Scientist: The target is a bacterial response regulatory domain-containing protein, possibly just one domain of it: MGERIGERIKVLLVEDDGDSRELLAELLELDFEVITAADGVAGLRAFEDDHPDVVVTDESLPGMCGTALAQEVKSRQPKAGVVLVSGYSNVDSGYCDVVLRKPIDVERLSAVVGSLGEAARH

The starting binder is a nanobody: EVQLVESGGGLVQPGGSLTLSCAASGFTLNLYFTAWYRQAPGKKRELVAGIWASGKTASMDSVKGRFTISRDNAKNSVYLQMNSLRAEDTAVYYCAAVSSGPKITFYWGQGTLVTVSS

Computed backbone of the complex, before any changes:
Amino acid sequence: MGERIGERIKVLLVEDDGDSRELLAELLELDFEVITAADGVAGLRAFEDDHPDVVVTDESLPGMCGTALAQEVKSRQPKAGVVLVSGYSNVDSGYCDVVLRKPIDVERLSAVVGSLGEAARH
Amino acid sequence: EVQLVESGGGLVQPGGSLTLSCAASGFTLNLYFTAWYRQAPGKKRELVAGIWASGKTASMDSVKGRFTISRDNAKNSVYLQMNSLRAEDTAVYYCAAVSSGPKITFYWGQGTLVTVSS
Repeated sequence: MGERIGERIKVLLVEDDGDSRELLAELLELDFEVITAADGVAGLRAFEDDHPDVVVTDESLPGMCGTALAQEVKSRQPKAGVVLVSGYSNVDSGYCDVVLRKPIDVERLSAVVGSLGEAARH
Repeated sequence: EVQLVESGGGLVQPGGSLTLSCAASGFTLNLYFTAWYRQAPGKKRELVAGIWASGKTASMDSVKGRFTISRDNAKNSVYLQMNSLRAEDTAVYYCAAVSSGPKITFYWGQGTLVTVSS
């Protein structure tokens, strides 16, 4: 009764670089349901429309940055997992569950997303 | 010099089988995520199957149960076993490995053509 049945973990990927977004989405689709957005505003709209289990966001986004997006996501759904991808070592990550540093280890990213997605569903 | 060289493509009848090979040189393949992609005439290139550095494998739903990716570390090679081939599997198949740099990119092979036709 309390167990999710038959649904893959849903991931929102927010990345402004189109080539990186497409490649990362393809890699993540091996294990997850993936939706994408090109900026933080579109990301927040997609979050509100599709209710993903995990948000993966680049820190450096045009307009609404990744840390601001994380704050908005957590205010709406505290159980949603948030992964911040950053090239900087000193990042305020108070609203992010995990910070991954560039260059991205895609295998580690996939593992973190799976773990956070399972947690979001419990 | 980093190279990925595909081989094993050809003409095969529907329902048949084919094994594609991808030999890597200039780097150690099992340290990277490696994948097979394909591009059919008039369509976008699409991911078919992948194998992680850990050895975990996955395939897209369109080929699940029919195609199997594998790796032979001693030969520095990745393979795609294709069974129960269909006309819609006709495509150029590419081997790719993930580049670890400032941006995620792939090293690509030249491709090998698979034609499924009676």

What does the site look like?

Colleague: It is mostly helical. The target's Leu23, Leu24, Leu27, Leu30 and Val106 offer hydrophobic surface, with acidic residues nearby, including Asp17, Asp19, Glu22, Glu26, Asp31 and Glu107. Numbering runs sequentially along each chain, without an antibody scheme. Every structure and every effect on binding here comes from computation rather than experiment.

Scientist: What does S54N do in the binder's CDR2?

Colleague: It is predicted to be deleterious. Asparagine is a larger polar residue than serine, but neither the start nor this mutant has a reliably modelled pose, so contacts cannot explain the result.

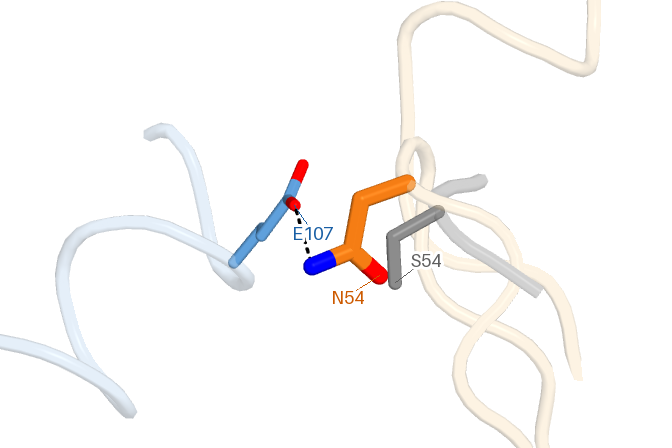
S54N near target Glu107, with the old side chain in gray, the new one in orange and target residues in blue. Dashes in these pictures mark polar contacts in a single prediction; only those that persist from model to model count as bonds in the text.

Scientist: And F33I, in CDR1?

Colleague: It underperforms the start in silico. A branched aliphatic side chain replaces the aromatic ring, and the binder's placement remains uncertain.

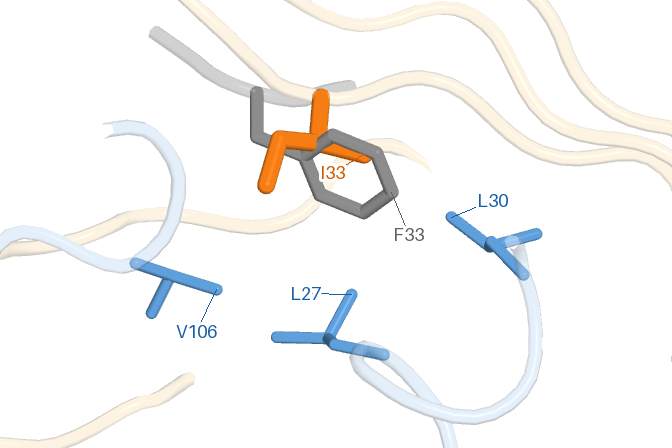
F33I with target Leu27, Leu30 and Val106.

Scientist: How about W52R, in CDR2?

Colleague: That is a predicted loss. It trades a broad ring for a flexible, positive side chain, with no dependable pose to show why that hurts.

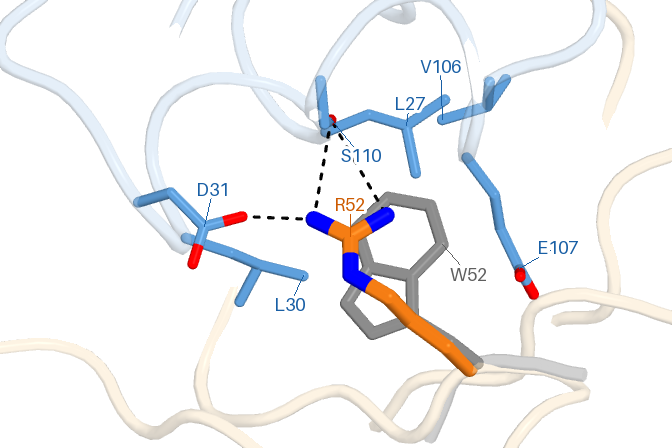
W52R with target residues including Asp31, Val106 and Glu107.

Scientist: What happens with F33K?

Colleague: It is predicted to impair binding. The geometry is again unresolved, though the results for lysine and isoleucine together suggest that this position prefers the aromatic ring.

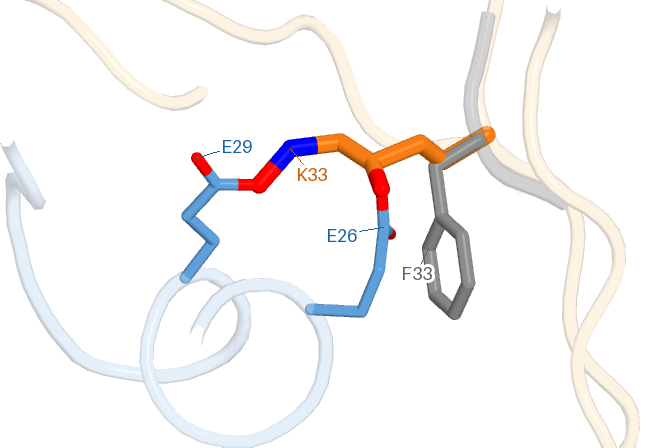
F33K with target Glu26 and Glu29, the old binder overlaid on the new pose.

Scientist: And K56N, in CDR2?

Colleague: It underperforms in silico, so the start remains the current lead. The side chain shortens and loses its charge, but no contacts can be assigned with confidence.

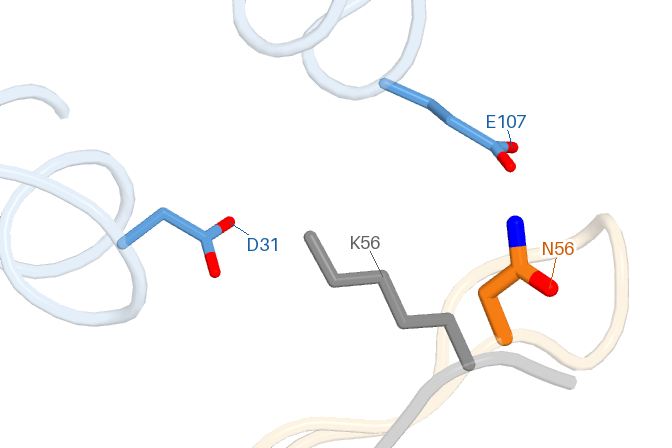
K56N with target Asp31 and Glu107.

Scientist: What about K56R?

Colleague: It is predicted to improve binding and becomes the current lead. There is now a credible pose, in which Arg56 forms a salt bridge with target Asp31. Lysine is positive too, so the advantage probably lies in arginine's reach and its flat guanidinium group, which pairs well with a carboxylate.

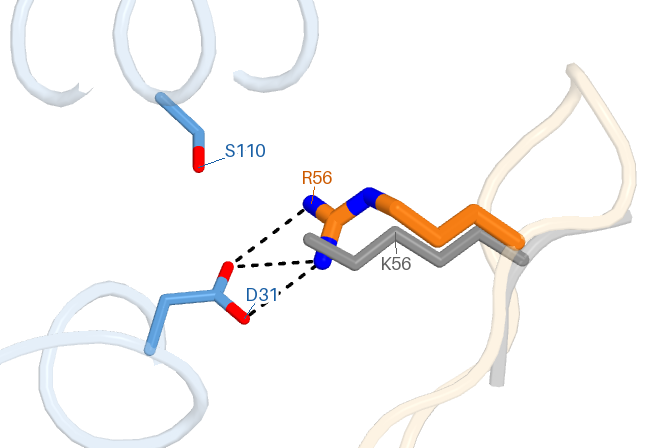
K56R with target Asp31 and Ser110.

Scientist: How does the mutant combining A58G in CDR2 and F106L in CDR3 fare?

Colleague: It is a predicted gain, and both mutations carry forward. Ala58 rests against target Leu30, whereas Gly58 only grazes it. Leu106 keeps the packing that phenylalanine has with target Leu23. Elsewhere, Arg56 gains a hydrogen bond to target Ser110, and the binder's Ile104 leaves the target's own Ile104 to settle against target Ser20 and Leu23. Smaller side chains may let the binder seat better, but neither mutation can take the credit alone.

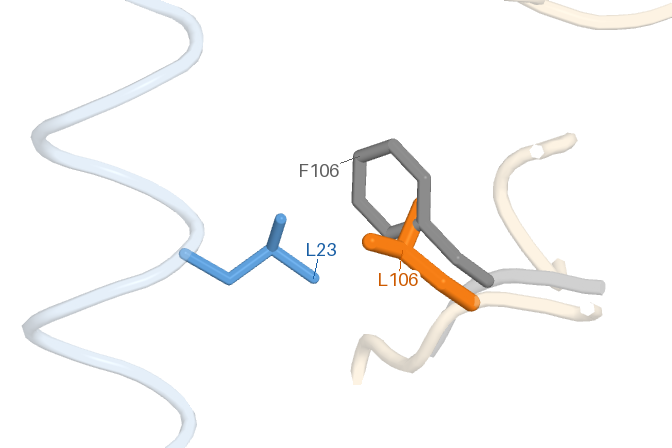
F106L with target Leu23.

Scientist: What does T105I do in CDR3?

Colleague: It is predicted to be deleterious. Thr105 brushes target Leu23, while isoleucine finds no lasting partner. Framework Tyr37 loses its hydrogen bond to target Glu26, and binder Ile104 comes off target Ser20, so the added hydrophobic bulk seems to disturb the fit for no return.

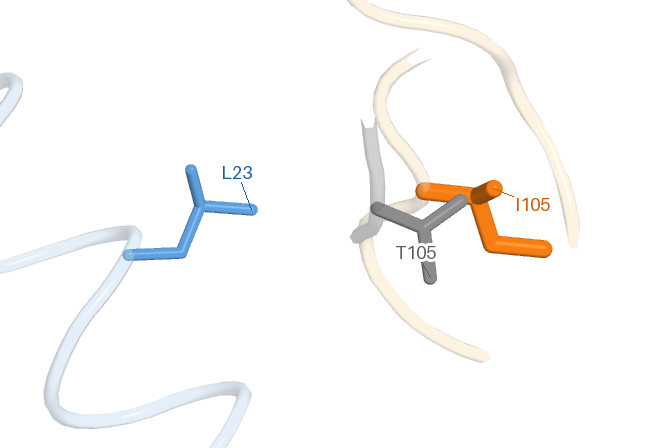
T105I with target Leu23.

Scientist: And L31S in CDR1 together with L106Y?

Colleague: The pair underperforms the current lead in silico. Binder position 31 makes no consistent target contact as either residue. Tyr106 still lies against target Leu23, but binder Ile104 loses its packing with target Ser20. The two mutations' effects cannot be separated here.

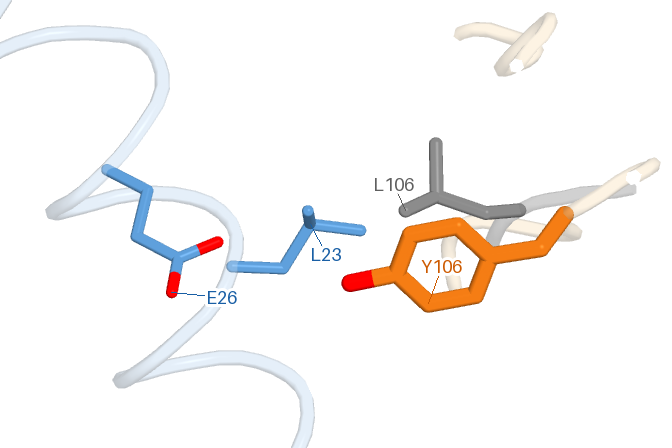
L106Y with target Leu23 and Glu26.

Scientist: What about L106D?

Colleague: That is a large predicted loss. Aspartate gives up leucine's contact with target Leu23, and binder Ile104 parts from target Ser20. A short, charged side chain is a poor partner for leucine, and the acidic site may also repel it.

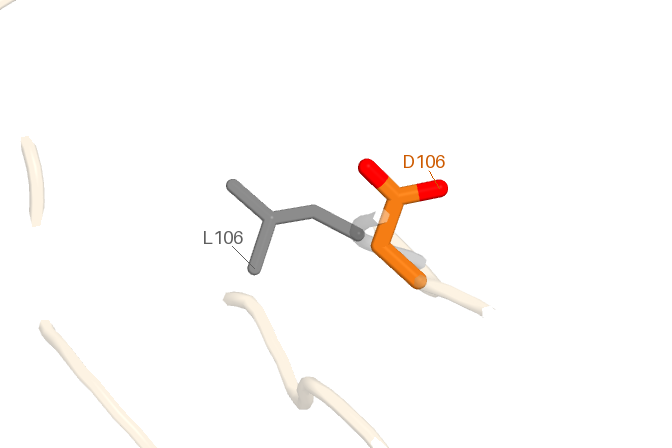
L106D, with the old binder overlaid on the new pose and no target residue close enough to draw.

Scientist: Suppose S59R in CDR2 is combined with L106Y?

Colleague: The combination is predicted to impair binding severely. Position 59 only skims target Leu30 before and after, and Tyr106 stays against target Leu23. Binder Ile104 again loses target Ser20, but that also happens in milder cases, so the contacts don't explain the size of the drop.

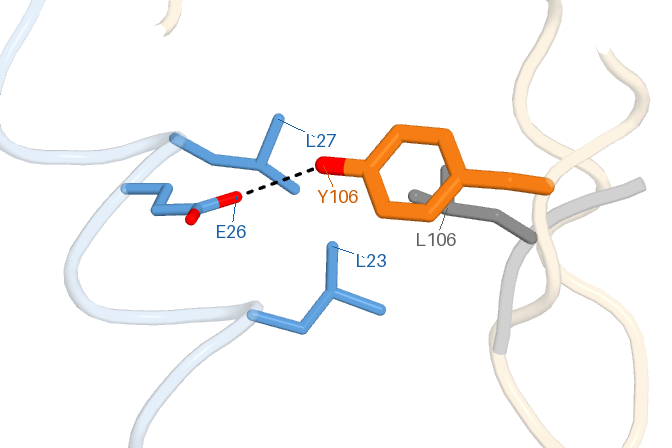
L106Y with target Leu23, Glu26 and Leu27.

Scientist: How does I104L do in CDR3?

Colleague: It is predicted to be roughly neutral, and the current lead keeps isoleucine. Ile104 nestles against target Ser20, Leu23, Leu24 and Val106, whereas leucine retains only Val106. Binder Trp52 also loses its packing with target Ser110. The contacts leave it unclear why this costs so little.

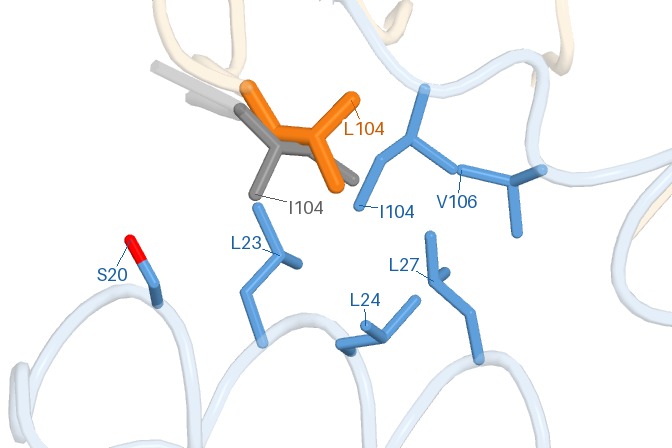
I104L with target residues including Ser20, Leu23, Leu24 and Val106.

Scientist: And W52Y?

Colleague: This mutant outperforms the current lead in silico and replaces it. Tryptophan lies against target Val106, Glu107 and Ser110. Tyrosine keeps the packing with Val106 and Glu107 and adds a hydrogen bond to target Asp31. A ring with a polar tip seems to suit this boundary between hydrophobic and acidic surface, and the earlier arginine has no such ring.

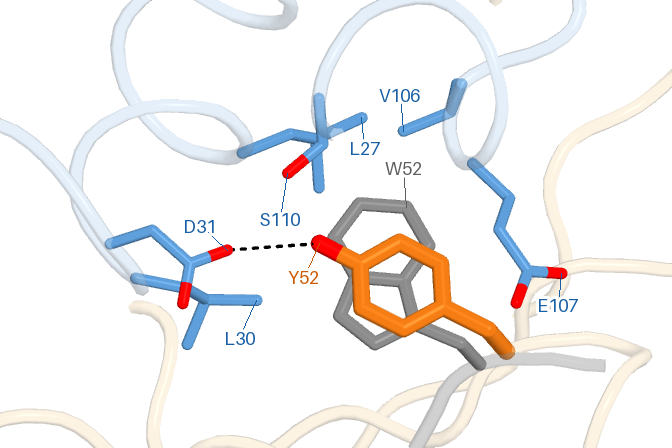
W52Y with target residues including Asp31, Val106, Glu107 and Ser110.

Scientist: What does T105S do?

Colleague: Predicted binding is essentially unchanged, so threonine stays. Both residues make only glancing contact with target Leu23, which suggests that threonine's methyl group contributes little.

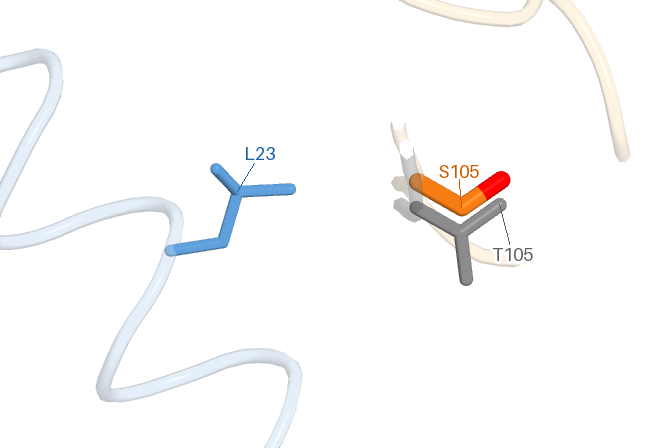
T105S with target Leu23.

Scientist: What about L106Y on its own?

Colleague: It is predicted to be deleterious. Tyrosine preserves the contact with target Leu23, and binder Phe33 gains packing against target Val106. However, binder Leu47 comes off target Leu27, Tyr52 loses its hydrogen bond to target Asp31, and Lys103 loses its salt bridge to target Asp19. The larger ring may shift the binder at the expense of contacts elsewhere.

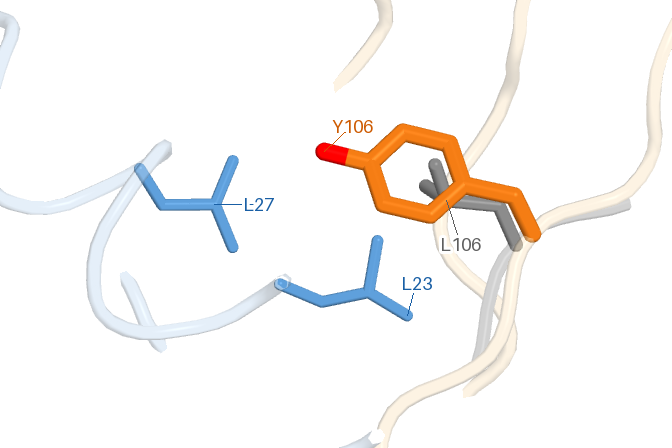
L106Y with target Leu23 and Leu27.

Scientist: And G50I, in CDR2?

Colleague: It underperforms badly in silico. Isoleucine presses against target Leu30, which glycine scarcely reaches, and Arg56 gains packing and a salt bridge with target Glu107. Yet Phe33 loses target Leu30, Tyr52 loses its hydrogen bond to target Asp31, and Ser54 loses its backbone hydrogen bond to target Glu107. The new side chain probably acts as a wedge, gaining its own contact while displacing its neighbours.

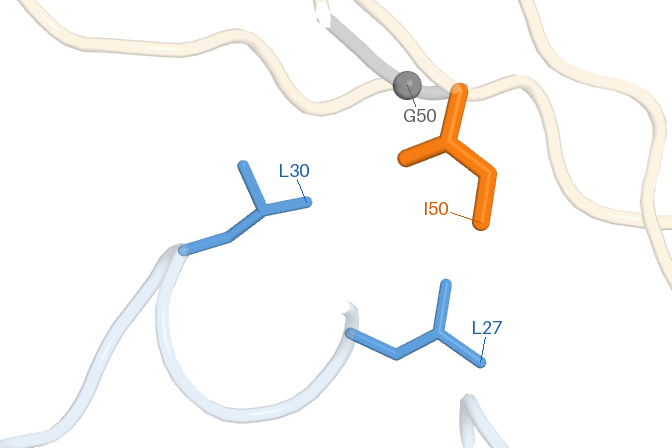
G50I with target Leu27 and Leu30.

Scientist: Which design ranks highest overall?

Colleague: The one carrying W52Y, K56R, A58G and F106L. It far outperforms the start in silico, and its interface is predicted with confidence. Its sequence is: EVQLVESGGGLVQPGGSLTLSCAASGFTLNLYFTAWYRQAPGKKRELVAGIYASGRTGSMDSVKGRFTISRDNAKNSVYLQMNSLRAEDTAVYYCAAVSSGPKITLYWGQGTLVTVSS

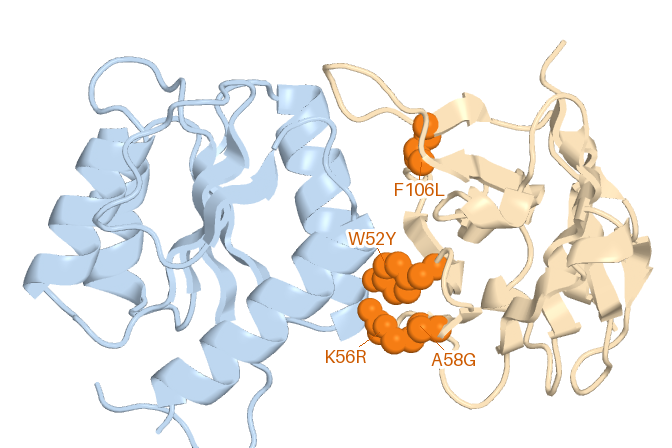
The whole final complex, with the target in pale blue, the binder in pale orange and side chains that differ from the start as orange spheres.

Scientist: So what does this target want from a binder?

Colleague: The predictions favor hydrophobic cover for its leucines. Binder Phe33 and framework Leu47 meet target Leu27 and Leu30, with Met60 also against Leu30. In CDR3, Ile104 covers target Ser20, Leu23 and Leu24, and Leu106 joins it on Leu23.

Around that patch, they favor positive charges and hydrogen-bond donors facing the target's acids. Binder Arg56 and Tyr52 share target Asp31, while Ala53 and Ser54 hydrogen-bond to target Glu107. Lys103 pairs with target Asp17 and Asp19, and framework Tyr37 and Lys44 engage target Glu26 and Glu22, respectively.

Among the binder variants compared, the predicted preferences are phenylalanine at 33, tyrosine at 52, serine at 54, arginine at 56 and leucine at 106. Glycine at 58 is supported only alongside Leu106, while leucine at 104 and serine at 105 are tolerated. The predictions argue against bulk at 50, isoleucine at 105, and aspartate or tyrosine at 106. They also argue against trading the rings at 33 and 52 for positive charges, however acidic the site looks.